# Refining a minibinder against ribosomal protein bS20

The target is the bacterial small ribosomal subunit protein bS20.

Target sequence: MANIKSAIKRAELNVKQNNRNSAQKSAMRSAIKAFEANPNEELFRAASSSIDKAKSKGLIHKNKASRDKARLASKLAK

Starting binder sequence: SEKEMRKKMIKQANKILKKLRKSTRESKAMKEAIHEFEDKLPEIGEKVEEALEEAEDILDNIIFLNGQAIILIEAIIEELKQ

A model of the two together, with the target as the first chain:
């Protein structure tokens, strides 16, 4: 039933989900920066996992996910 | 009359919906263009890459906010039709 009160509640729930999605993207970027500052296997796994989760939720484009993971992997091998 | 006023309000609300939907379509197209640009020029530099990420985040926010406005305006139209 699409009344105004229902629509307001749906919009409020959408805002909560959007805030969670934004926080997840921010956490992914922080994990990437942490790895770049101190490349090691533990931080690589954390950053790579965060990238994979964001991709699976559709928060980032699959091509960006692949590019970022490849870039991080090349830094670990050095 | 009240019925005529409601029809005018519905017509105006539908014009707003049309603009919001167009803005959403255009923002989605701009996001795809950013990804295509990044795919073709992978060595564009860290500063440009960061600016493109910020632009995409802004486009995502535009799309999201348009969606919330559309939800509310559609509910208003349904109320006015009753």
């Amino acid at each position: 039933m699409a009344n105004i009160k229902s629509a307001i509640k749906r919009a409020e729930l959408n805002v909560k989900q959007n805030n969670r999605n934004s926080a997840q993207k921010s956490a992914m970027r922080s994990a990437i920066k942490a790895f770049e500052a101190n490349p090691n296997e533990e931080l690589f796994r954390a950053a790579s996992s965060s990238i994979d989760k964001a991709k699976s939720k559709g928060l980032i484009h699959k091509n960006k996910a692949s590019r970022d993971k490849a870039r991080l992997a090349s830094k670990l091998a050095k | 009359s009240e019925k005529e006023m409601r029809k005018k309000m519905i017509k105006q609300a539908n014009k707003i919906l049309k603009k919001l939907r167009k803005s959403t379509r255009e923002s989605k197209a701009m996001k795809e263009a950013i990804h295509e640009f990044e795919d073709k020029l992978p060595e564009i530099g860290e500063k440009v890459e960061e600016a493109l990420e910020e632009a995409e985040d802004i486009l995502d926010n535009i799309i999201f906010l348009n969606g919330q406005a559309i939800i509310l305006i559609e509910a208003i139209i349904e109320e006015l039709k009753q």

All structures and binding changes described here are computed predictions, not laboratory measurements.

1. For this binder, changing aspartate 60 to tryptophan and alanine 75 to leucine is predicted to hinder binding greatly. Originally, Asp60 forms a salt bridge with target Lys25, and Ala75 rests against target Ile4. The bulkier mutant cannot be placed reliably, so the starting design remains the template, the best design so far.

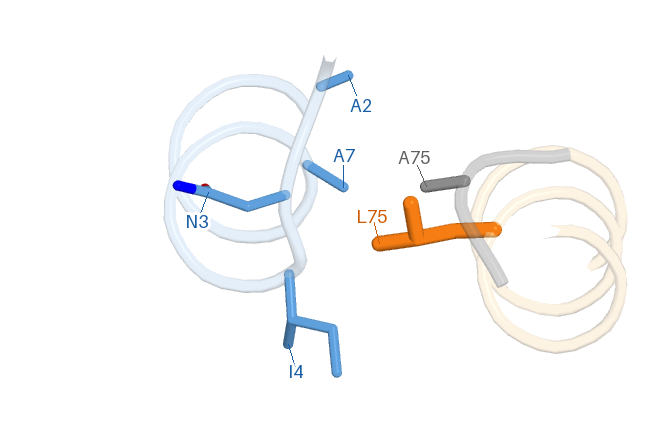
Alanine 75 (gray) to leucine (orange), with target Ala2, Asn3, Ile4 and Ala7 (blue). Only one of the repeated predictions is pictured each time, with dashes for its possible hydrogen bonds; a bond that most other predictions lack is treated as absent in the text.

2. The next mutant changes glutamate 54 to arginine; predicted binding is roughly preserved. Glu54 has no stable partner, whereas arginine lies against target Arg29. The added contact may be offset by repulsion between the positive charges. The template is unchanged.

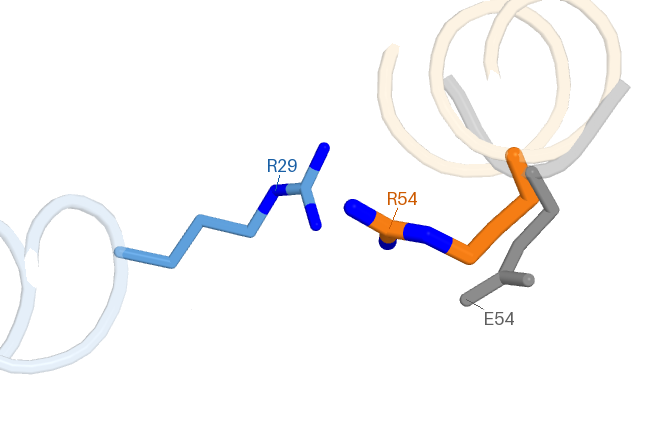
Glutamate 54 to arginine, beside target Arg29.

3. Incorporating aspartate 39 to alanine and glutamate 79 to proline is expected to reduce affinity. Asp39 hydrogen-bonds to target Asn63 and pairs with target Arg67, while Glu79 touches target Ile4. The mutant's placement is uncertain, but alanine cannot make those polar bonds, and proline may disturb the helix. Neither is kept.

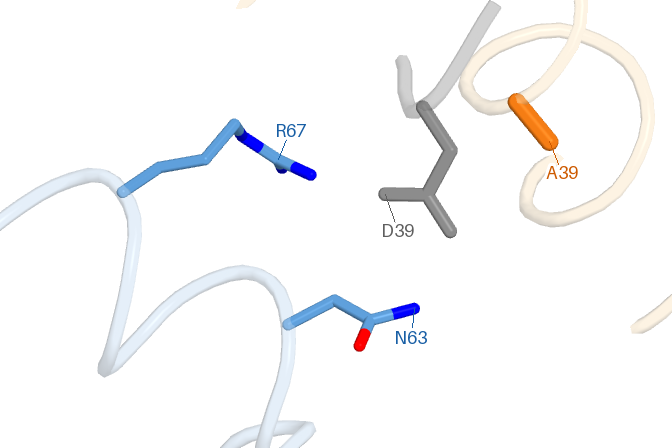
Aspartate 39 to alanine, with target Asn63 and Arg67.

4. Changing glutamate 38 to phenylalanine and leucine 72 to valine makes predicted binding weaker. In the template, Glu38 forms a salt bridge with target Arg67, and Leu72 covers target Ala7 and Ile8. No dependable complex emerges. The ring may be too bulky or the valine too short, and both are dropped.

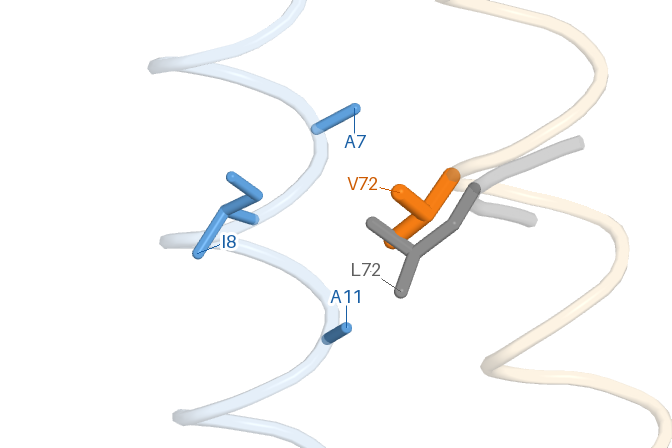
Leucine 72 to valine, with target Ala7, Ile8 and Ala11.

5. For this binder, glutamate 32 to methionine with aspartate 57 to glutamate hinders modelled binding. Glu32 only grazes target His61, while Asp57 bridges target Lys25 and Arg29. The mutant's contacts are unresolved, but conserving the charge at 57 is not enough to protect this pair. The template stays.

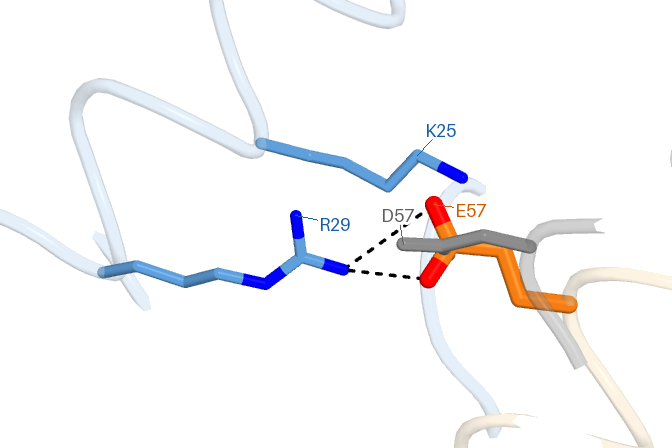
Aspartate 57 to glutamate, with target Lys25 and Arg29.

6. This mutant carries aspartate 60 to tryptophan alone; predicted binding is diminished. No clear binding mode is found, plausibly because a large neutral ring cannot replace the salt bridge to target Lys25. The loss is smaller than in mutant 1, suggesting that Leu75 adds harm there. Asp60 stays.

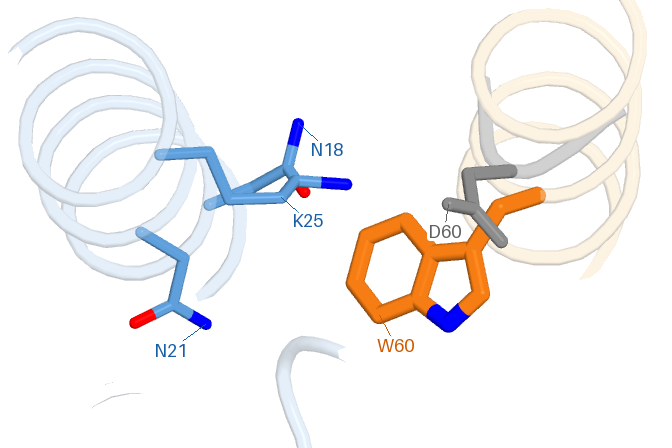
Aspartate 60 to tryptophan, with target Asn18, Asn21 and Lys25.

7. Incorporating glutamate 38 to alanine is predicted to boost affinity. The salt bridge to target Arg67 gives way to simple packing. Binder His35 gains a hydrogen bond to that arginine and binder Glu32 gains one to target His61, although binder Glu46 nears the like-charged target Glu36. The small side chain may let its neighbors settle better. This mutant becomes the template.

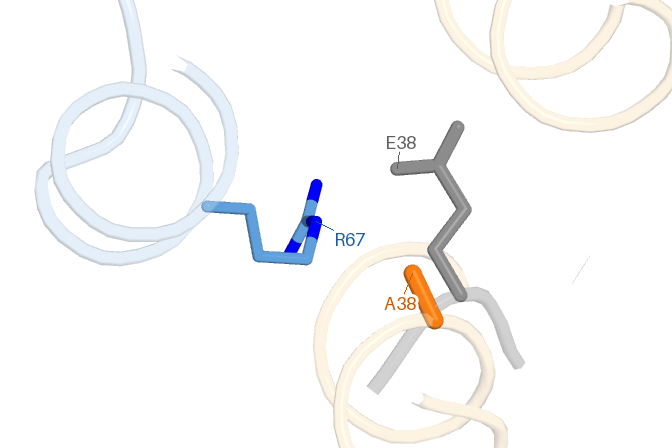
Glutamate 38 to alanine, beside target Arg67.

8. Changing glutamate 49 to aspartate and aspartate 57 to tryptophan makes computed binding much weaker. Glu49 pairs with target Arg67 near target Asp68, and Asp57 engages target Lys25 and Arg29. The mutant has no trustworthy placement. Losing the acid at 57 is a likely cause, though it is not isolated. Both are discarded.

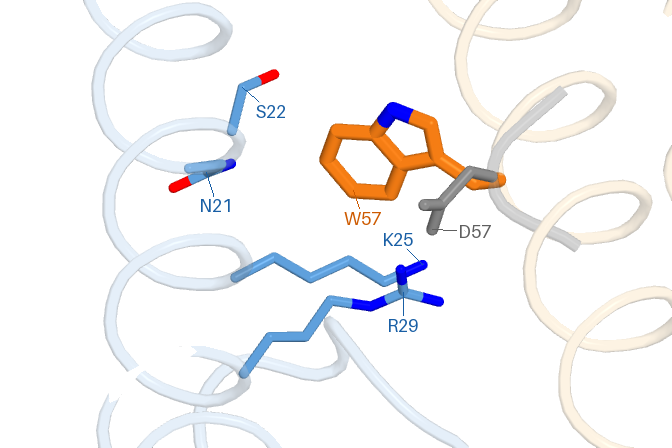
Aspartate 57 to tryptophan, with target Asn21, Ser22, Lys25 and Arg29.

9. For this binder, glutamate 32 to isoleucine with histidine 35 to asparagine is predicted to hinder binding severely. Ile32 loses the hydrogen bond to target His61. Asn35 retains contact with target His61 and Arg67, adding a backbone hydrogen bond to the latter, but leaves target Lys64. Binder Gln68 also releases target Ala11. The template stands.

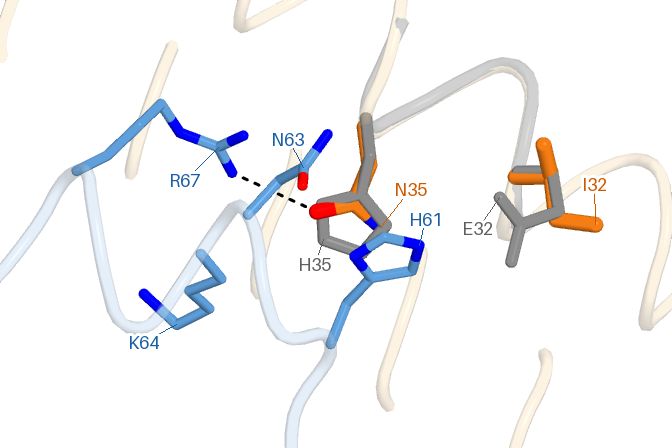
Histidine 35 to asparagine and glutamate 32 to isoleucine, with target His61, Lys64 and Arg67.

10. This mutant combines histidine 35 to asparagine with asparagine 61 to glutamine; predicted binding is enhanced. Asn35 again adds a backbone hydrogen bond with target Arg67. Asn61 has no lasting partner, but the longer Gln61 hydrogen-bonds to target Asn18. Both join the template, though neither can be credited alone. The comparison points to Ile32 as the liability in mutant 9.

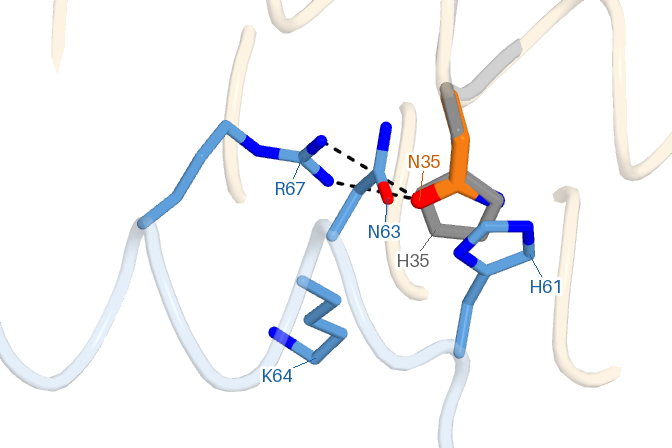
Histidine 35 to asparagine, with target His61, Asn63, Lys64 and Arg67.

11. Incorporating aspartate 57 to lysine, phenylalanine 64 to histidine, isoleucine 71 to leucine and glutamine 82 to tyrosine is expected to reduce affinity sharply. The complex becomes uncertain. Lys57 could repel target Lys25 and Arg29, and histidine may cover target Asn14, Val15 and Asn18 less well than phenylalanine. Ile71 normally touches target Ala7 and Arg10, while Gln82 lacks a stable partner. None is retained.

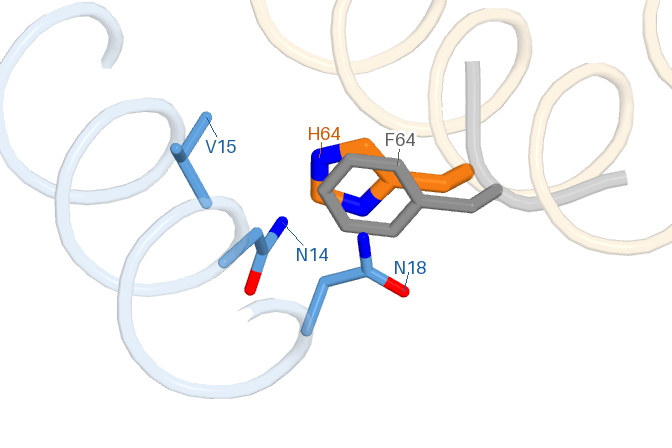
Phenylalanine 64 to histidine, with target Asn14, Val15 and Asn18.

12. Changing glutamate 32 to tyrosine, glutamine 61 to leucine, phenylalanine 64 to glutamine and alanine 75 to isoleucine makes predicted binding far weaker. No reliable arrangement is found. The substitutions remove the side chains that hydrogen-bond to target His61 and Asn18, take the ring from target Val15, and may crowd target Ile4. The template is unchanged.

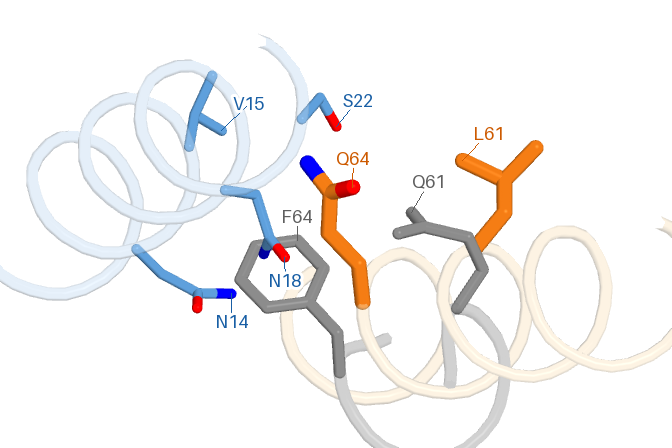
Phenylalanine 64 to glutamine and glutamine 61 to leucine, with target Asn14, Val15, Asn18 and Ser22.

13. For this binder, isoleucine 44 to leucine is predicted to be about binding-neutral. Neither side chain steadily contacts the target from this loop. Binder Glu79 gains a hydrogen bond to the backbone of target Met1, without evident benefit. Ile44 stays.

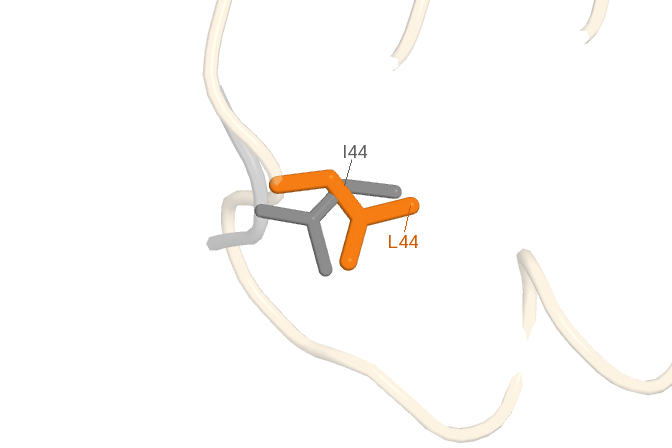
Isoleucine 44 to leucine, with no target residue near enough to draw.

14. This mutant changes glutamate 32 to arginine, aspartate 39 to serine, glutamate 53 to glycine and glutamate 78 to methionine; computed binding is greatly diminished. Arg32 loses target His61, Ser39 keeps only a hydrogen bond to target Arg67, and Gly53 forfeits salt bridges to target Arg29 and Lys64. Met78 merely brushes target Ala2. These losses seem to outweigh a new salt bridge from binder Glu46 to target Lys75. All are dropped.

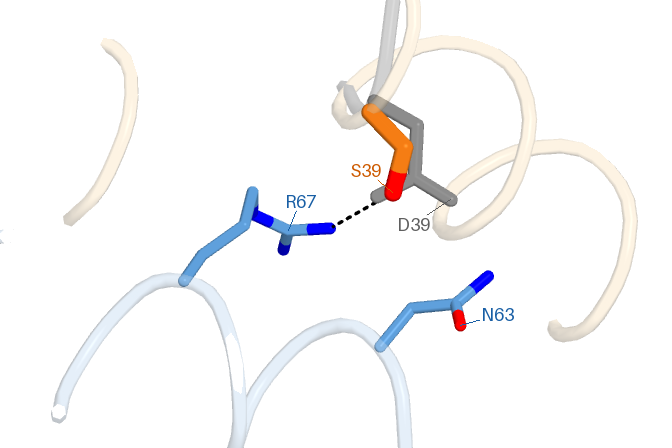
Aspartate 39 to serine, with target Asn63 and Arg67.

15. Incorporating asparagine 35 to aspartate, aspartate 39 to asparagine, isoleucine 71 to glutamate and alanine 75 to valine is predicted to reduce affinity greatly. The salt bridge to target Arg67 moves from position 39 to 35, and Val75 touches target Asn3, Ile4 and Ala7. However, Glu71 abandons target Ala7 and Arg10, and binder Gln68 leaves target Ala11, which may cost more. The template stays.

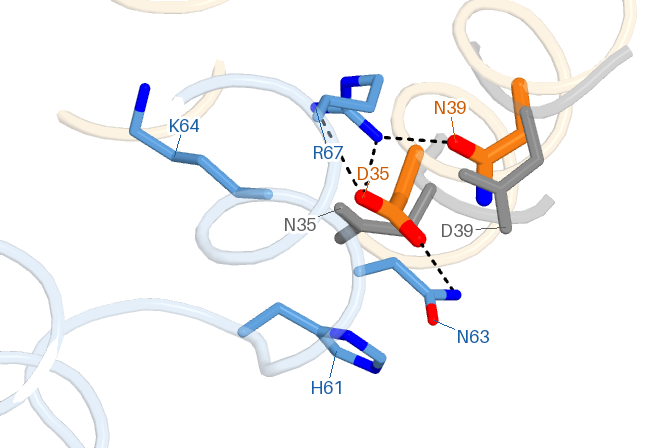
Asparagine 35 to aspartate and aspartate 39 to asparagine, with target His61, Asn63 and Arg67.

16. Changing glutamate 49 to lysine, glutamate 54 to arginine, alanine 55 to valine and isoleucine 71 to leucine makes predicted binding stronger. Packing at 71 shifts from target Ala7 and Arg10 to Arg10 and Ala11, perhaps a better fit, though Leu71 does not rescue mutant 11. Lys49 and Arg54 approach the like-charged target Arg71 and Arg29, respectively, and Val55 has no stable partner, so their contacts do not explain the gain. All four enter the template.

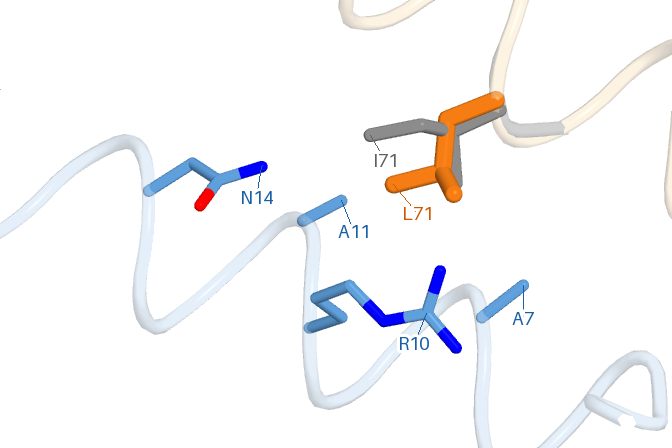
Isoleucine 71 to leucine, with target Ala7, Arg10, Ala11 and Asn14.

17. For this binder, lysine 49 to aspartate, glutamate 53 to tyrosine, glutamate 56 to glutamine and phenylalanine 64 to glutamine strongly hinder modelled binding. Tyr53 trades salt bridges for packing, Gln56 loses a faint touch on target His61, and Gln64 retains only target Asn18. Binder Glu32 and Asn35 also lose their hydrogen bonds. New salt bridges, including those from Asp49 to target Lys64 and Arg67, apparently cannot compensate. None is kept.

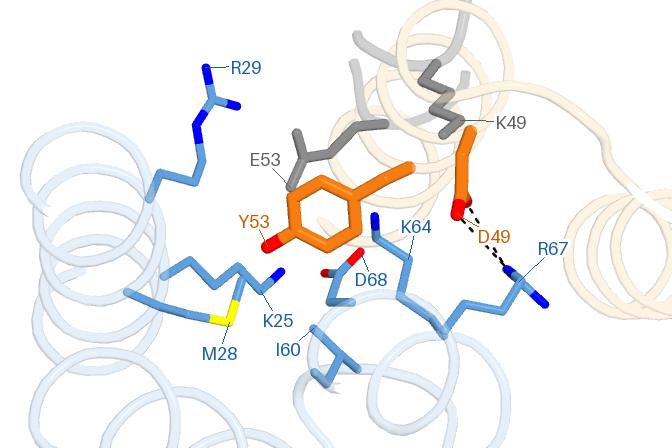
Glutamate 53 to tyrosine and lysine 49 to aspartate, with target Lys25, Arg29, Ile60, Lys64 and Arg67.

18. This mutant changes asparagine 35 to tryptophan, aspartate 39 to asparagine, phenylalanine 64 to serine and glutamate 79 to tryptophan; predicted binding is greatly diminished. Trp35 leans on target Lys64, and neither it nor Asn39 bonds to target Arg67. Ser64 only skims target Asn14 and Asn18, while Trp79 keeps the contact with target Ile4. Both binder helices appear to lose grip, and the template stands.

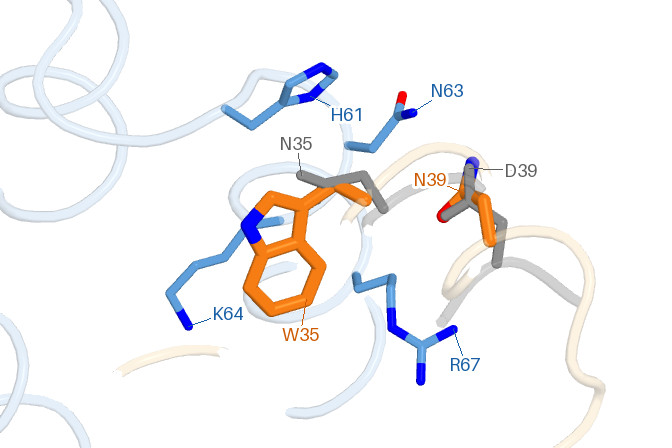
Asparagine 35 to tryptophan and aspartate 39 to asparagine, with target His61, Asn63, Lys64 and Arg67.

The best design is mutant 16, which also inherits Ala38, Asn35 and Gln61. It has a confidently modelled interface and is predicted to bind far better than the start.

Final sequence: SEKEMRKKMIKQANKILKKLRKSTRESKAMKEAINEFADKLPEIGEKVKEALERVEDILDQIIFLNGQAILLIEAIIEELKQ

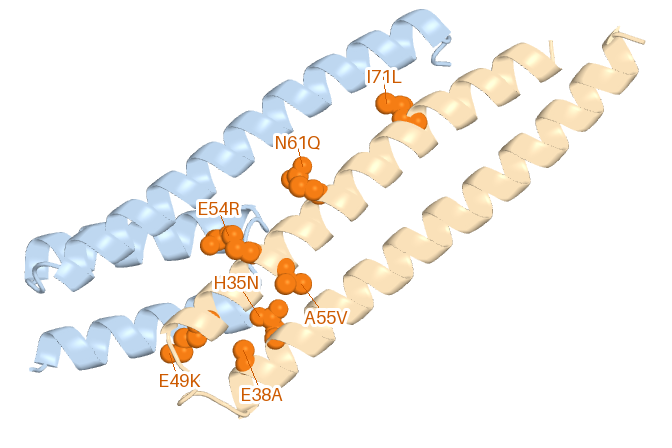
The final complex, with the target pale blue, the binder pale orange and side chains that differ from the start as orange spheres.

The predictions favor a binder that meets this target's basic residues with well-placed acids: Asp39 for target Arg67, Glu53 for target Arg29 and Lys64, Asp57 for target Lys25 and Arg29, and Asp60 for target Lys25. Placement seems to matter more than total charge, since alanine outperforms glutamate at 38 and the best design tolerates positive residues at 49 and 54.

They also favor hydrogen-bonding side chains, with binder Glu32, Asn35, Gln61 and Gln68 meeting target His61, Arg67, Asn18 and Asn14, respectively. Along the target's N-terminal helix, the preferred packing comes from an aromatic ring at binder position 64, leucines at 71 and 72, and a small alanine at 75.

The predictions disfavor removing the central acids or Glu32, making 64 or 71 polar, and enlarging 75. Most of these warnings rest on combined substitutions, so they are less certain than the isolated results at 38 and 60.